# Designing a minibinder against an Acinetobacter C39 peptidase domain

The target is a cysteine peptidase family C39 domain-containing protein from Acinetobacter.

Target sequence: MSIKVKRIIQEDSTGCGLACVAMITNLTYSEVKKEAIKRSIIKPSKSFYTTSNNLIRLLSILDVQAKKGRAVKKWESIKSLSIVAINFREKSNTWHWVVYVPDTNIGYVLDPNKKIKTEKRVDLSRMALRSYIPIVV

Starting binder: QETEEEEEFEELLNEVQDRFFDYADEKGLDEDEVEFNKMKFLSKFSDEDPREFSEALAAVLNRSPEKAYEAFMAAGKAPRGDAAYEIEKLRRLA

This is the structural model for those sequences.
Amino acid sequence: MSIKVKRIIQEDSTGCGLACVAMITNLTYSEVKKEAIKRSIIKPSKSFYTTSNNLIRLLSILDVQAKKGRAVKKWESIKSLSIVAINFREKSNTWHWVVYVPDTNIGYVLDPNKKIKTEKRVDLSRMALRSYIPIVV
Amino acid sequence: QETEEEEEFEELLNEVQDRFFDYADEKGLDEDEVEFNKMKFLSKFSDEDPREFSEALAAVLNRSPEKAYEAFMAAGKAPRGDAAYEIEKLRRLA
């Protein structure tokens, strides 16, 4: 598959999941956020954190099929374009969403956090892997 | 060898996860809460020996979903350093 996925920066501090959907659907962050609010995936105004089920439903609304979220220990186990949960923080029950693009050589991460300067992250061992949502392409 | 054991662990963990989502749906539990507890579980057991942990997970799959879910939740709440104790609890409750 030669679908280009371009890094999109989250526009809300809690919007990493929405930005990942924007990357997958090739829509703007604002377009995805509006649809998520319109379809009651997220509430307007306060927090835009998402669960894997929120993202799967939003992707489906935007005509992209995804599989159930899956536990994973190694990046090598992720064989397809995916939205990946990293860096779970138990005290707040939060984690960060990124897009992972596998490659026969070295896969890379598109991180929607504006503080990340690197367009395509390959420092995979520095990201505490937890789960992934495979995208059906 | 190591790769095969890790693949078996991931497969079993995902079977347990699927069973817990089915249980949550059957009992009307909040899907978001189930995912939060899955993440807590993963954070507690990410460094465990895949072979030993896989045996505990397989035993859970042979028990009632309610008791397996309760053991899973208890394991996620365990203090750091008690992973072996929590693995044995999963095996016994399953």

Every structure and outcome here is a computer prediction, and none comes from an experiment.

## Along the binder's first two helices

Trial 1 combines E6D, N14E and G76N. Binder Glu6 forms a salt bridge with target Lys74, Asn14 lies against target Arg70 and Ala71 and hydrogen-bonds to the Ala71 backbone, and Gly76 is off the interface. The set is predicted to impair binding. The variant cannot be placed reliably on the target, and no single replacement can be blamed.

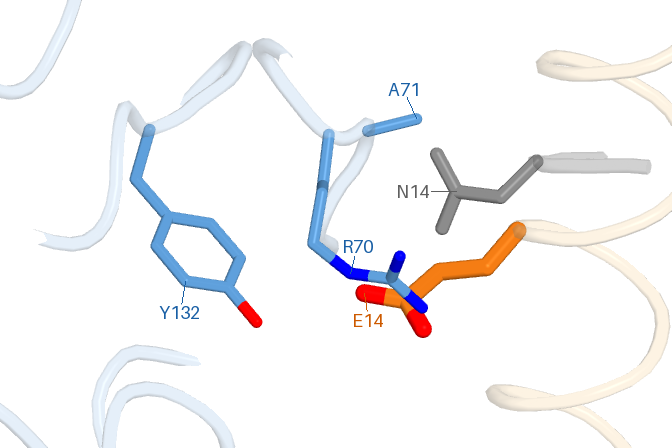
N14E overlaid on the earlier pose near target Arg70, Ala71 and Tyr132, with the old side chain gray, the new one orange and target residues blue. Each close-up shows one of several predicted models, with close polar atoms joined by dashes; a bond that most other predictions lack is treated as absent in the text.

Trial 2 makes D18Y, K40Y and S43Q in the starting design. Binder Asp18 grazes target Lys68, Lys40 rests on target Phe88 and Glu90, and Ser43 also meets Phe88. Predicted affinity is lower, and the pose is again uncertain. Larger side chains may crowd the interface, but their effects cannot be separated.

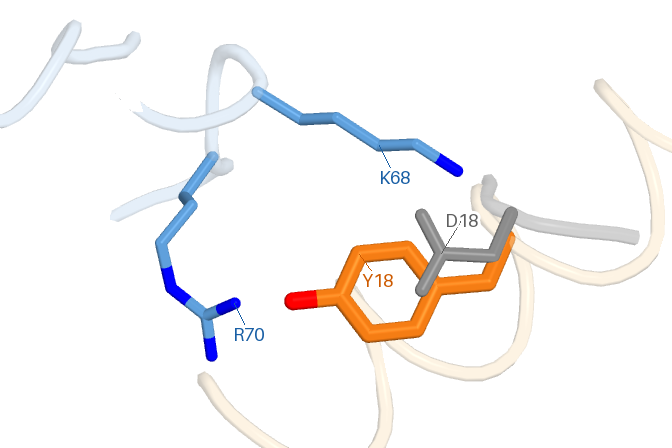
D18Y overlaid on the earlier pose beside target Lys68 and Arg70.

Trial 3 tests E2L in the binder's opening loop, where Glu2 has no stable partner. Predicted affinity is essentially unchanged, so the starting design stays. Leu2 reaches target Lys74 and Ser77, but binder Glu10 leaves target Val72 and Gln17 loses its hydrogen bond to target Gly69. Gains and losses may cancel.

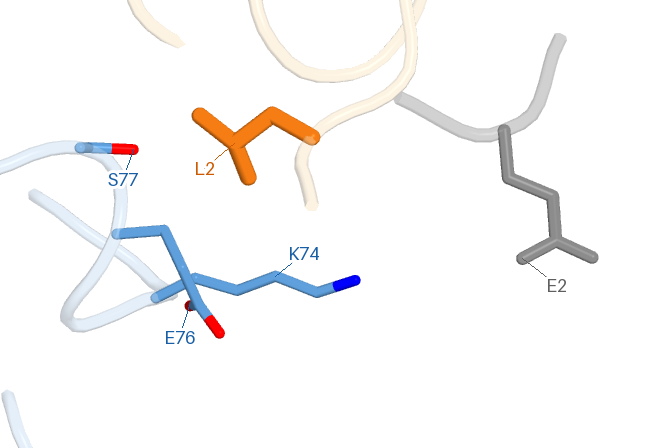
E2L near target Lys74, Glu76 and Ser77, with the old binder overlaid on the new pose.

Trial 4 brings together K38M, M39F and E66K. In helix 2, binder Lys38 brushes target Ser131 and Met39 lies on target Phe88 and Trp95, while Glu66 in helix 4 is off the interface. The combination is predicted to improve binding greatly and becomes the best design so far. Phe39 keeps the aromatic partners and adds target Ala85, Arg130 and Ser131, whereas Met38 and Lys66 make no lasting contact. Wider contact does not prove that Phe39 is responsible, since the other replacements also change the binder's charges.

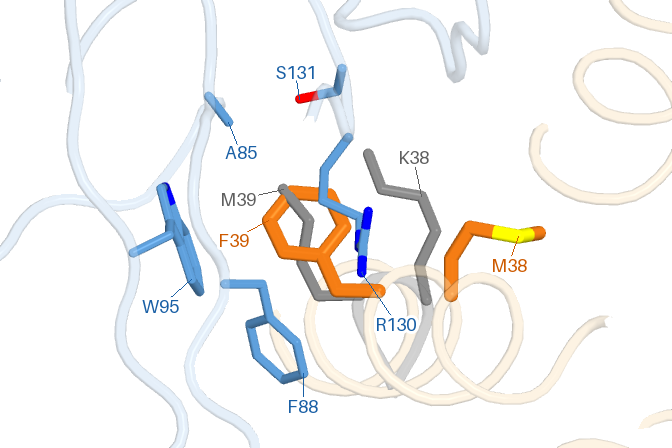
M39F and K38M with target Ala85, Phe88, Trp95, Arg130 and Ser131.

## The target's Lys68 to Ser77 stretch and the binder's third helix

Trial 5 makes E10D in helix 1. Binder Glu10 touches target Val72 and hydrogen-bonds to Ser77 and the backbone of Lys73 and Lys74. Predicted affinity is much lower, with no dependable pose. Aspartate keeps the charge but is one methylene shorter, so it probably cannot reach the same backbone groups.

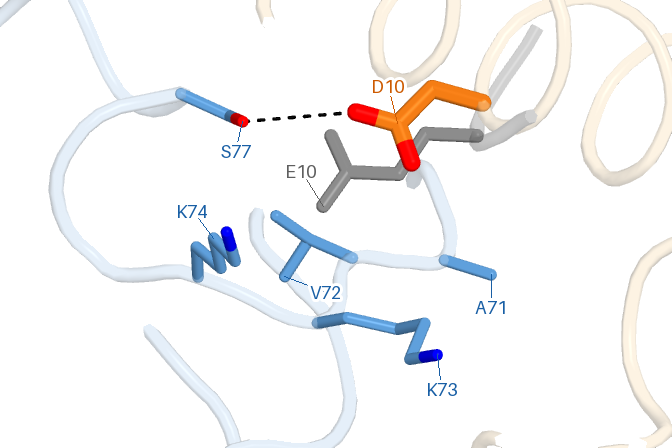
E10D beside target Val72, Lys73, Lys74 and Ser77.

Trial 6 introduces P50L in helix 3, where binder Pro50 does not engage the target. This is predicted to improve binding and is carried forward. Leu50 makes no contact either, but binder Asp47 gains a salt bridge to target Lys73, while Glu35 loses some contact with target Ser52 and Trp95. Removing proline's backbone constraint may reposition nearby residues, though the contacts do not settle this.

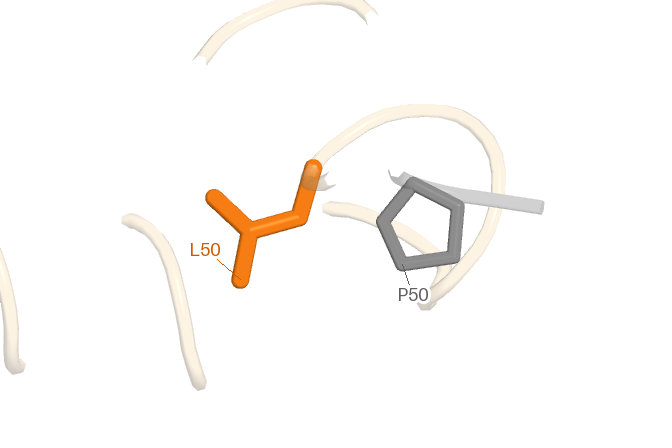
P50L, with no target residue close enough to be drawn.

Trial 7 is N14A, at the helix 1 asparagine that meets target Arg70 and hydrogen-bonds to the Ala71 backbone. The replacement is predicted to impair binding. Ala14 loses those contacts and the binder shifts: its Glu6, Phe9 and Glu10 give up packing against target Val72 to Lys74, while Phe21 and Glu31 settle against target Lys68. The asparagine amide probably helps hold the helix in register.

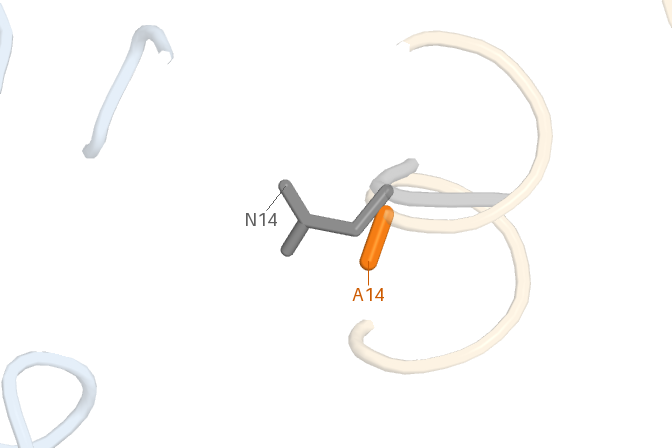
N14A with the old binder overlaid on the new pose and no target residue close enough to be drawn.

Trial 8 makes F21W farther along helix 1, where binder Phe21 only skims target Lys68 and Gly69. Predicted affinity is lower. Trp21 lies against Lys68 and hydrogen-bonds to the Gly69 backbone, but the binder shifts and sheds the same packing as in trial 7. Contacts at this end of the helix seem a poor exchange for those at the other.

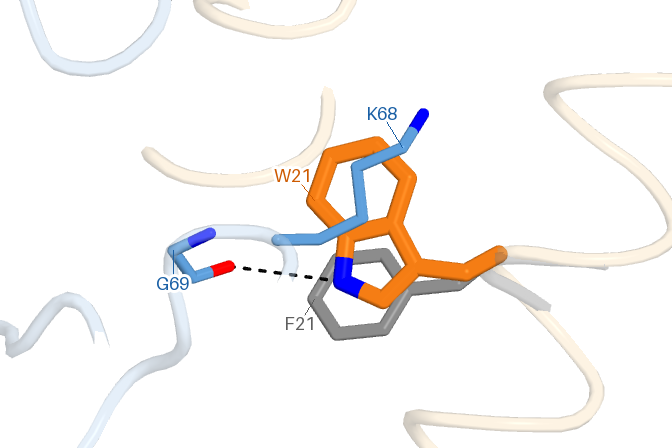
F21W near target Lys68 and Gly69, with the old binder overlaid on the new pose.

Trial 9 pairs E6R with F9K. Binder Glu6 rests against target Lys74, and Phe9 against target Lys73. The pair is predicted to impair binding severely. Neither new residue holds a contact, and binder Glu10 loses its hydrogen bond to the Lys74 backbone. Positive charges facing lysines probably repel, although losing the phenylalanine ring may also matter.

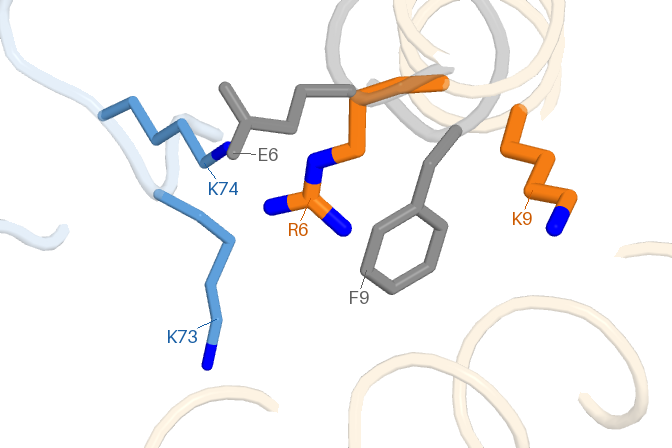
E6R and F9K beside target Lys73 and Lys74.

## Around target Arg130, Ser52 and Gly69

Trial 10 combines E2L with L42D. Binder Glu2 has no regular partner, and Leu42 in helix 2 leans on target Arg130. Predicted affinity is much higher, making this the best design so far. Leu2 touches target Lys74, Glu76 and Ser77, while Asp42 forms salt bridges with target Lys73 and Arg130. An acid suits these basic neighbours, and E2L alone made little difference earlier. Asp42 is therefore the likelier contributor, though it is never tested alone.

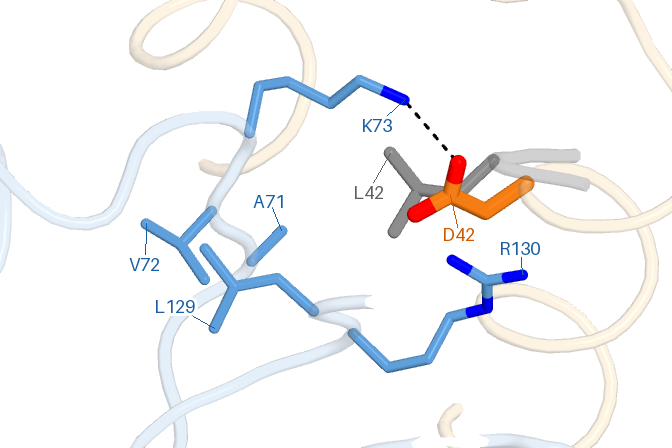
L42D among target Ala71, Val72, Lys73, Leu129 and Arg130.

Trial 11 tests E35S in helix 2. Binder Glu35 hydrogen-bonds to both the side chain and backbone of target Ser52 and lies against Trp95. Predicted affinity falls sharply, and the binder has no reliable placement. Serine is polar but probably too short to span the gap.

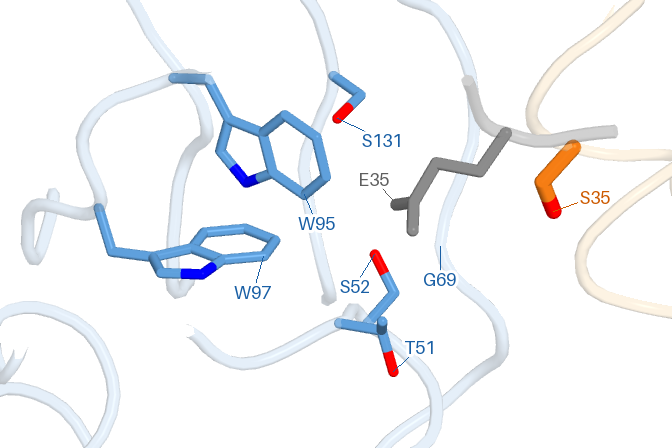
E35S near target Thr51, Ser52, Trp95 and Trp97.

Trial 12 makes Q17E and E86S. Binder Gln17 hydrogen-bonds to the backbone of target Gly69, and Glu86 in helix 5 is off the interface. Together they are predicted to impair binding greatly. Glu17 only grazes target Gly69 to Ala71, Ser86 finds no partner, and binder Lys40 and Lys44 lose contacts with target Glu90. A carboxylate cannot donate a hydrogen bond as an amide can, which may explain the loss, but E86S could contribute.

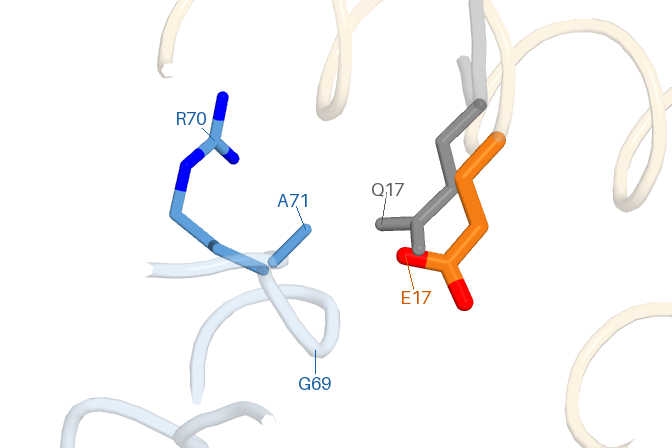
Q17E beside target Gly69, Arg70 and Ala71.

## The target's Lys73 loop and the Phe88 to Trp95 surface

Trial 13 returns to E10D, now in the best design so far. Binder Glu10 touches target Val72 and Lys73 and hydrogen-bonds to Ser77 and the Lys73 and Lys74 backbone. Predicted affinity is again far lower. Asp10 keeps only the Ser77 bond, and binder Asn14 lets go of target Ala71. This supports the idea that reach matters even when charge is preserved.

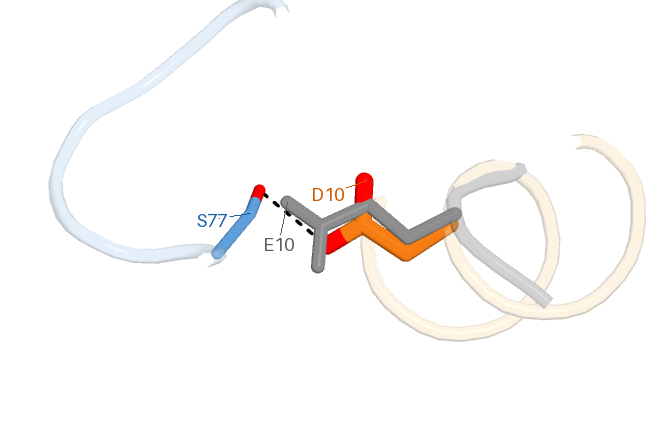
E10D near target Ser77, with the old binder overlaid on the new pose.

Trial 14 is F39M, which restores the starting residue. Binder Phe39 contacts target Ala85, Phe88, Trp95, Arg130 and Ser131. The reversal is predicted to improve binding and is kept. Met39 retains Phe88, Trp95 and Arg130, so contacts alone do not explain the gain; a flexible side chain may simply fit better. The improvement in trial 4 may thus have come from K38M or E66K, or position 39's preference may have changed with the later replacements.

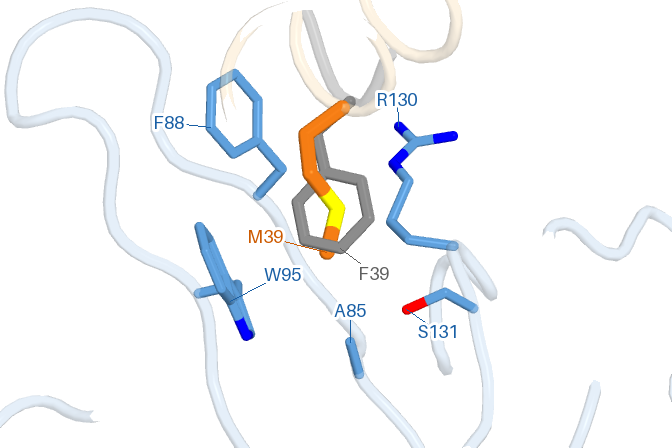
F39M with target Ala85, Phe88, Trp95, Arg130 and Ser131.

Trial 15 tries E10H, replacing the binder glutamate that hydrogen-bonds to target Lys73, Lys74 and Ser77. It is predicted to impair binding severely. His10 touches target Val72, Ser77 and Tyr132 but makes none of those bonds. Filling the space apparently cannot substitute for a well-placed carboxylate.

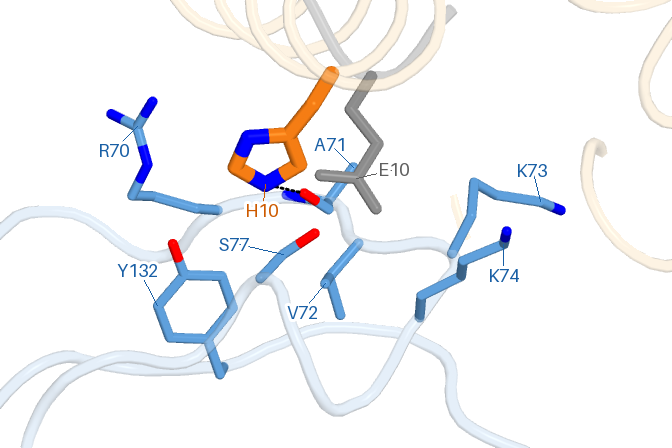
E10H among target Val72, Lys73, Lys74, Ser77 and Tyr132.

Trial 16 makes K44D in helix 2, where binder Lys44 forms a salt bridge with target Glu90. Predicted affinity is much lower, and the pose becomes uncertain. The replacement probably turns attraction into repulsion by setting one acid opposite another.

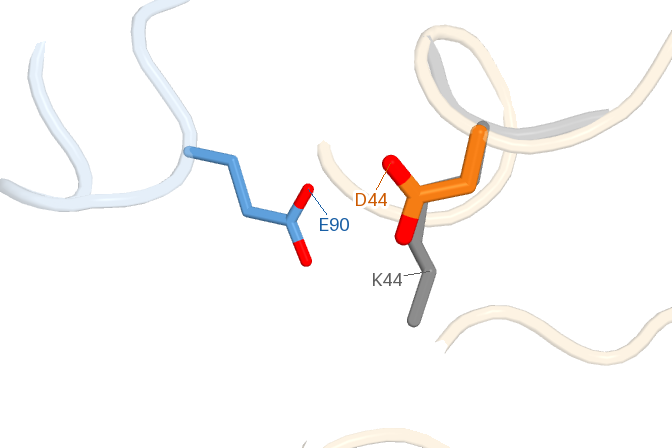
K44D overlaid on the earlier pose beside target Glu90.

Trial 17 joins Q17E with M39F. Binder Gln17 bonds to the target's Gly69 backbone, and Met39 sits on target Phe88, Trp95 and Arg130. Predicted affinity drops steeply. Phe39 regains target Ala85 and Ser131, while Glu17 loses the hydrogen bond. Trial 14 already favors methionine, and both trials containing Q17E fare poorly, so each replacement may share the blame.

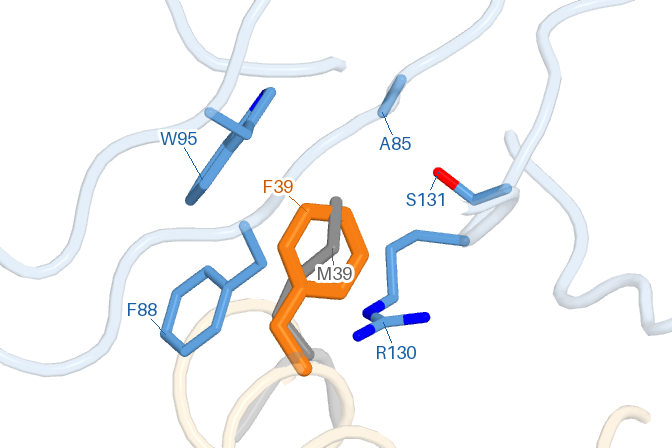
M39F against target Ala85, Phe88, Trp95, Arg130 and Ser131.

Trial 18 tests E10K, again at the binder glutamate bonded to target Lys73, Lys74 and Ser77. The replacement is predicted to impair binding greatly. Lys10 merely rests against Lys73, and binder Glu6 loses its salt bridge to Lys74. Lysine has length, but its charged amine cannot accept hydrogen bonds and is probably repelled by the target's lysines.

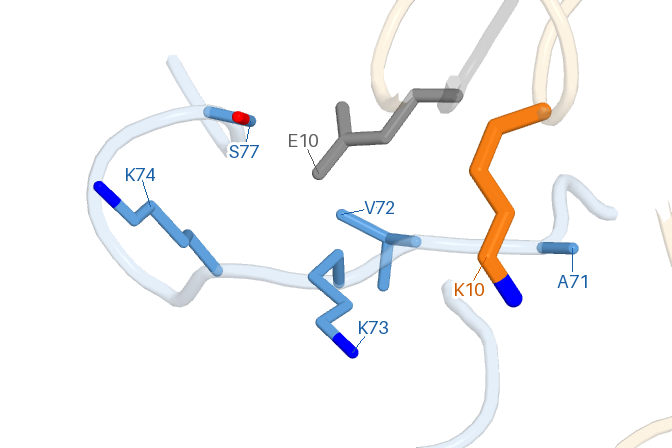
E10K beside target Val72, Lys73, Lys74 and Ser77.

## What the target wants from a binder

The best design overall comes from trial 14 and carries E2L, K38M, L42D, P50L and E66K. Its interface is modelled with confidence, and its predicted affinity is far higher than the starting design's.

Final binder: QLTEEEEEFEELLNEVQDRFFDYADEKGLDEDEVEFNMMKFDSKFSDEDLREFSEALAAVLNRSPKKAYEAFMAAGKAPRGDAAYEIEKLRRLA

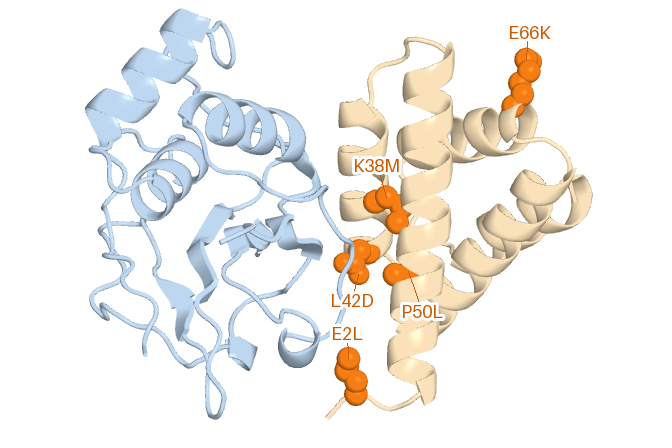
The final complex, with the target pale blue, the binder pale orange and side chains that differ from the start as orange spheres.

Along binder helix 1, the predictions favor side chains that hydrogen-bond to the target's backbone. Glu10 is the clearest case, with both the reach and the carboxylate to engage target Lys73, Lys74 and Ser77. Amides suit position 14, facing target Ala71, and probably position 17, facing Gly69. Binder Glu6 and Phe9 complement the target's lysines.

Along helix 2, the predictions favor a long acid at 35 for target Ser52 and a flexible hydrophobic methionine at 39 for Phe88 and Trp95. Charges should match their local partners: a base at 44 for target Glu90, and probably an acid at 42 for Lys73 and Arg130. Leucine at 50 also helps, without touching the target.

The predictions argue against shortening binder residues 10, 14 or 35, placing positive charge opposite target Lys73 and Lys74, or placing an acid opposite Glu90. They also disfavor larger rings that merely add contacts, such as tryptophan at 21, whose gains come with lost packing near the start of helix 1.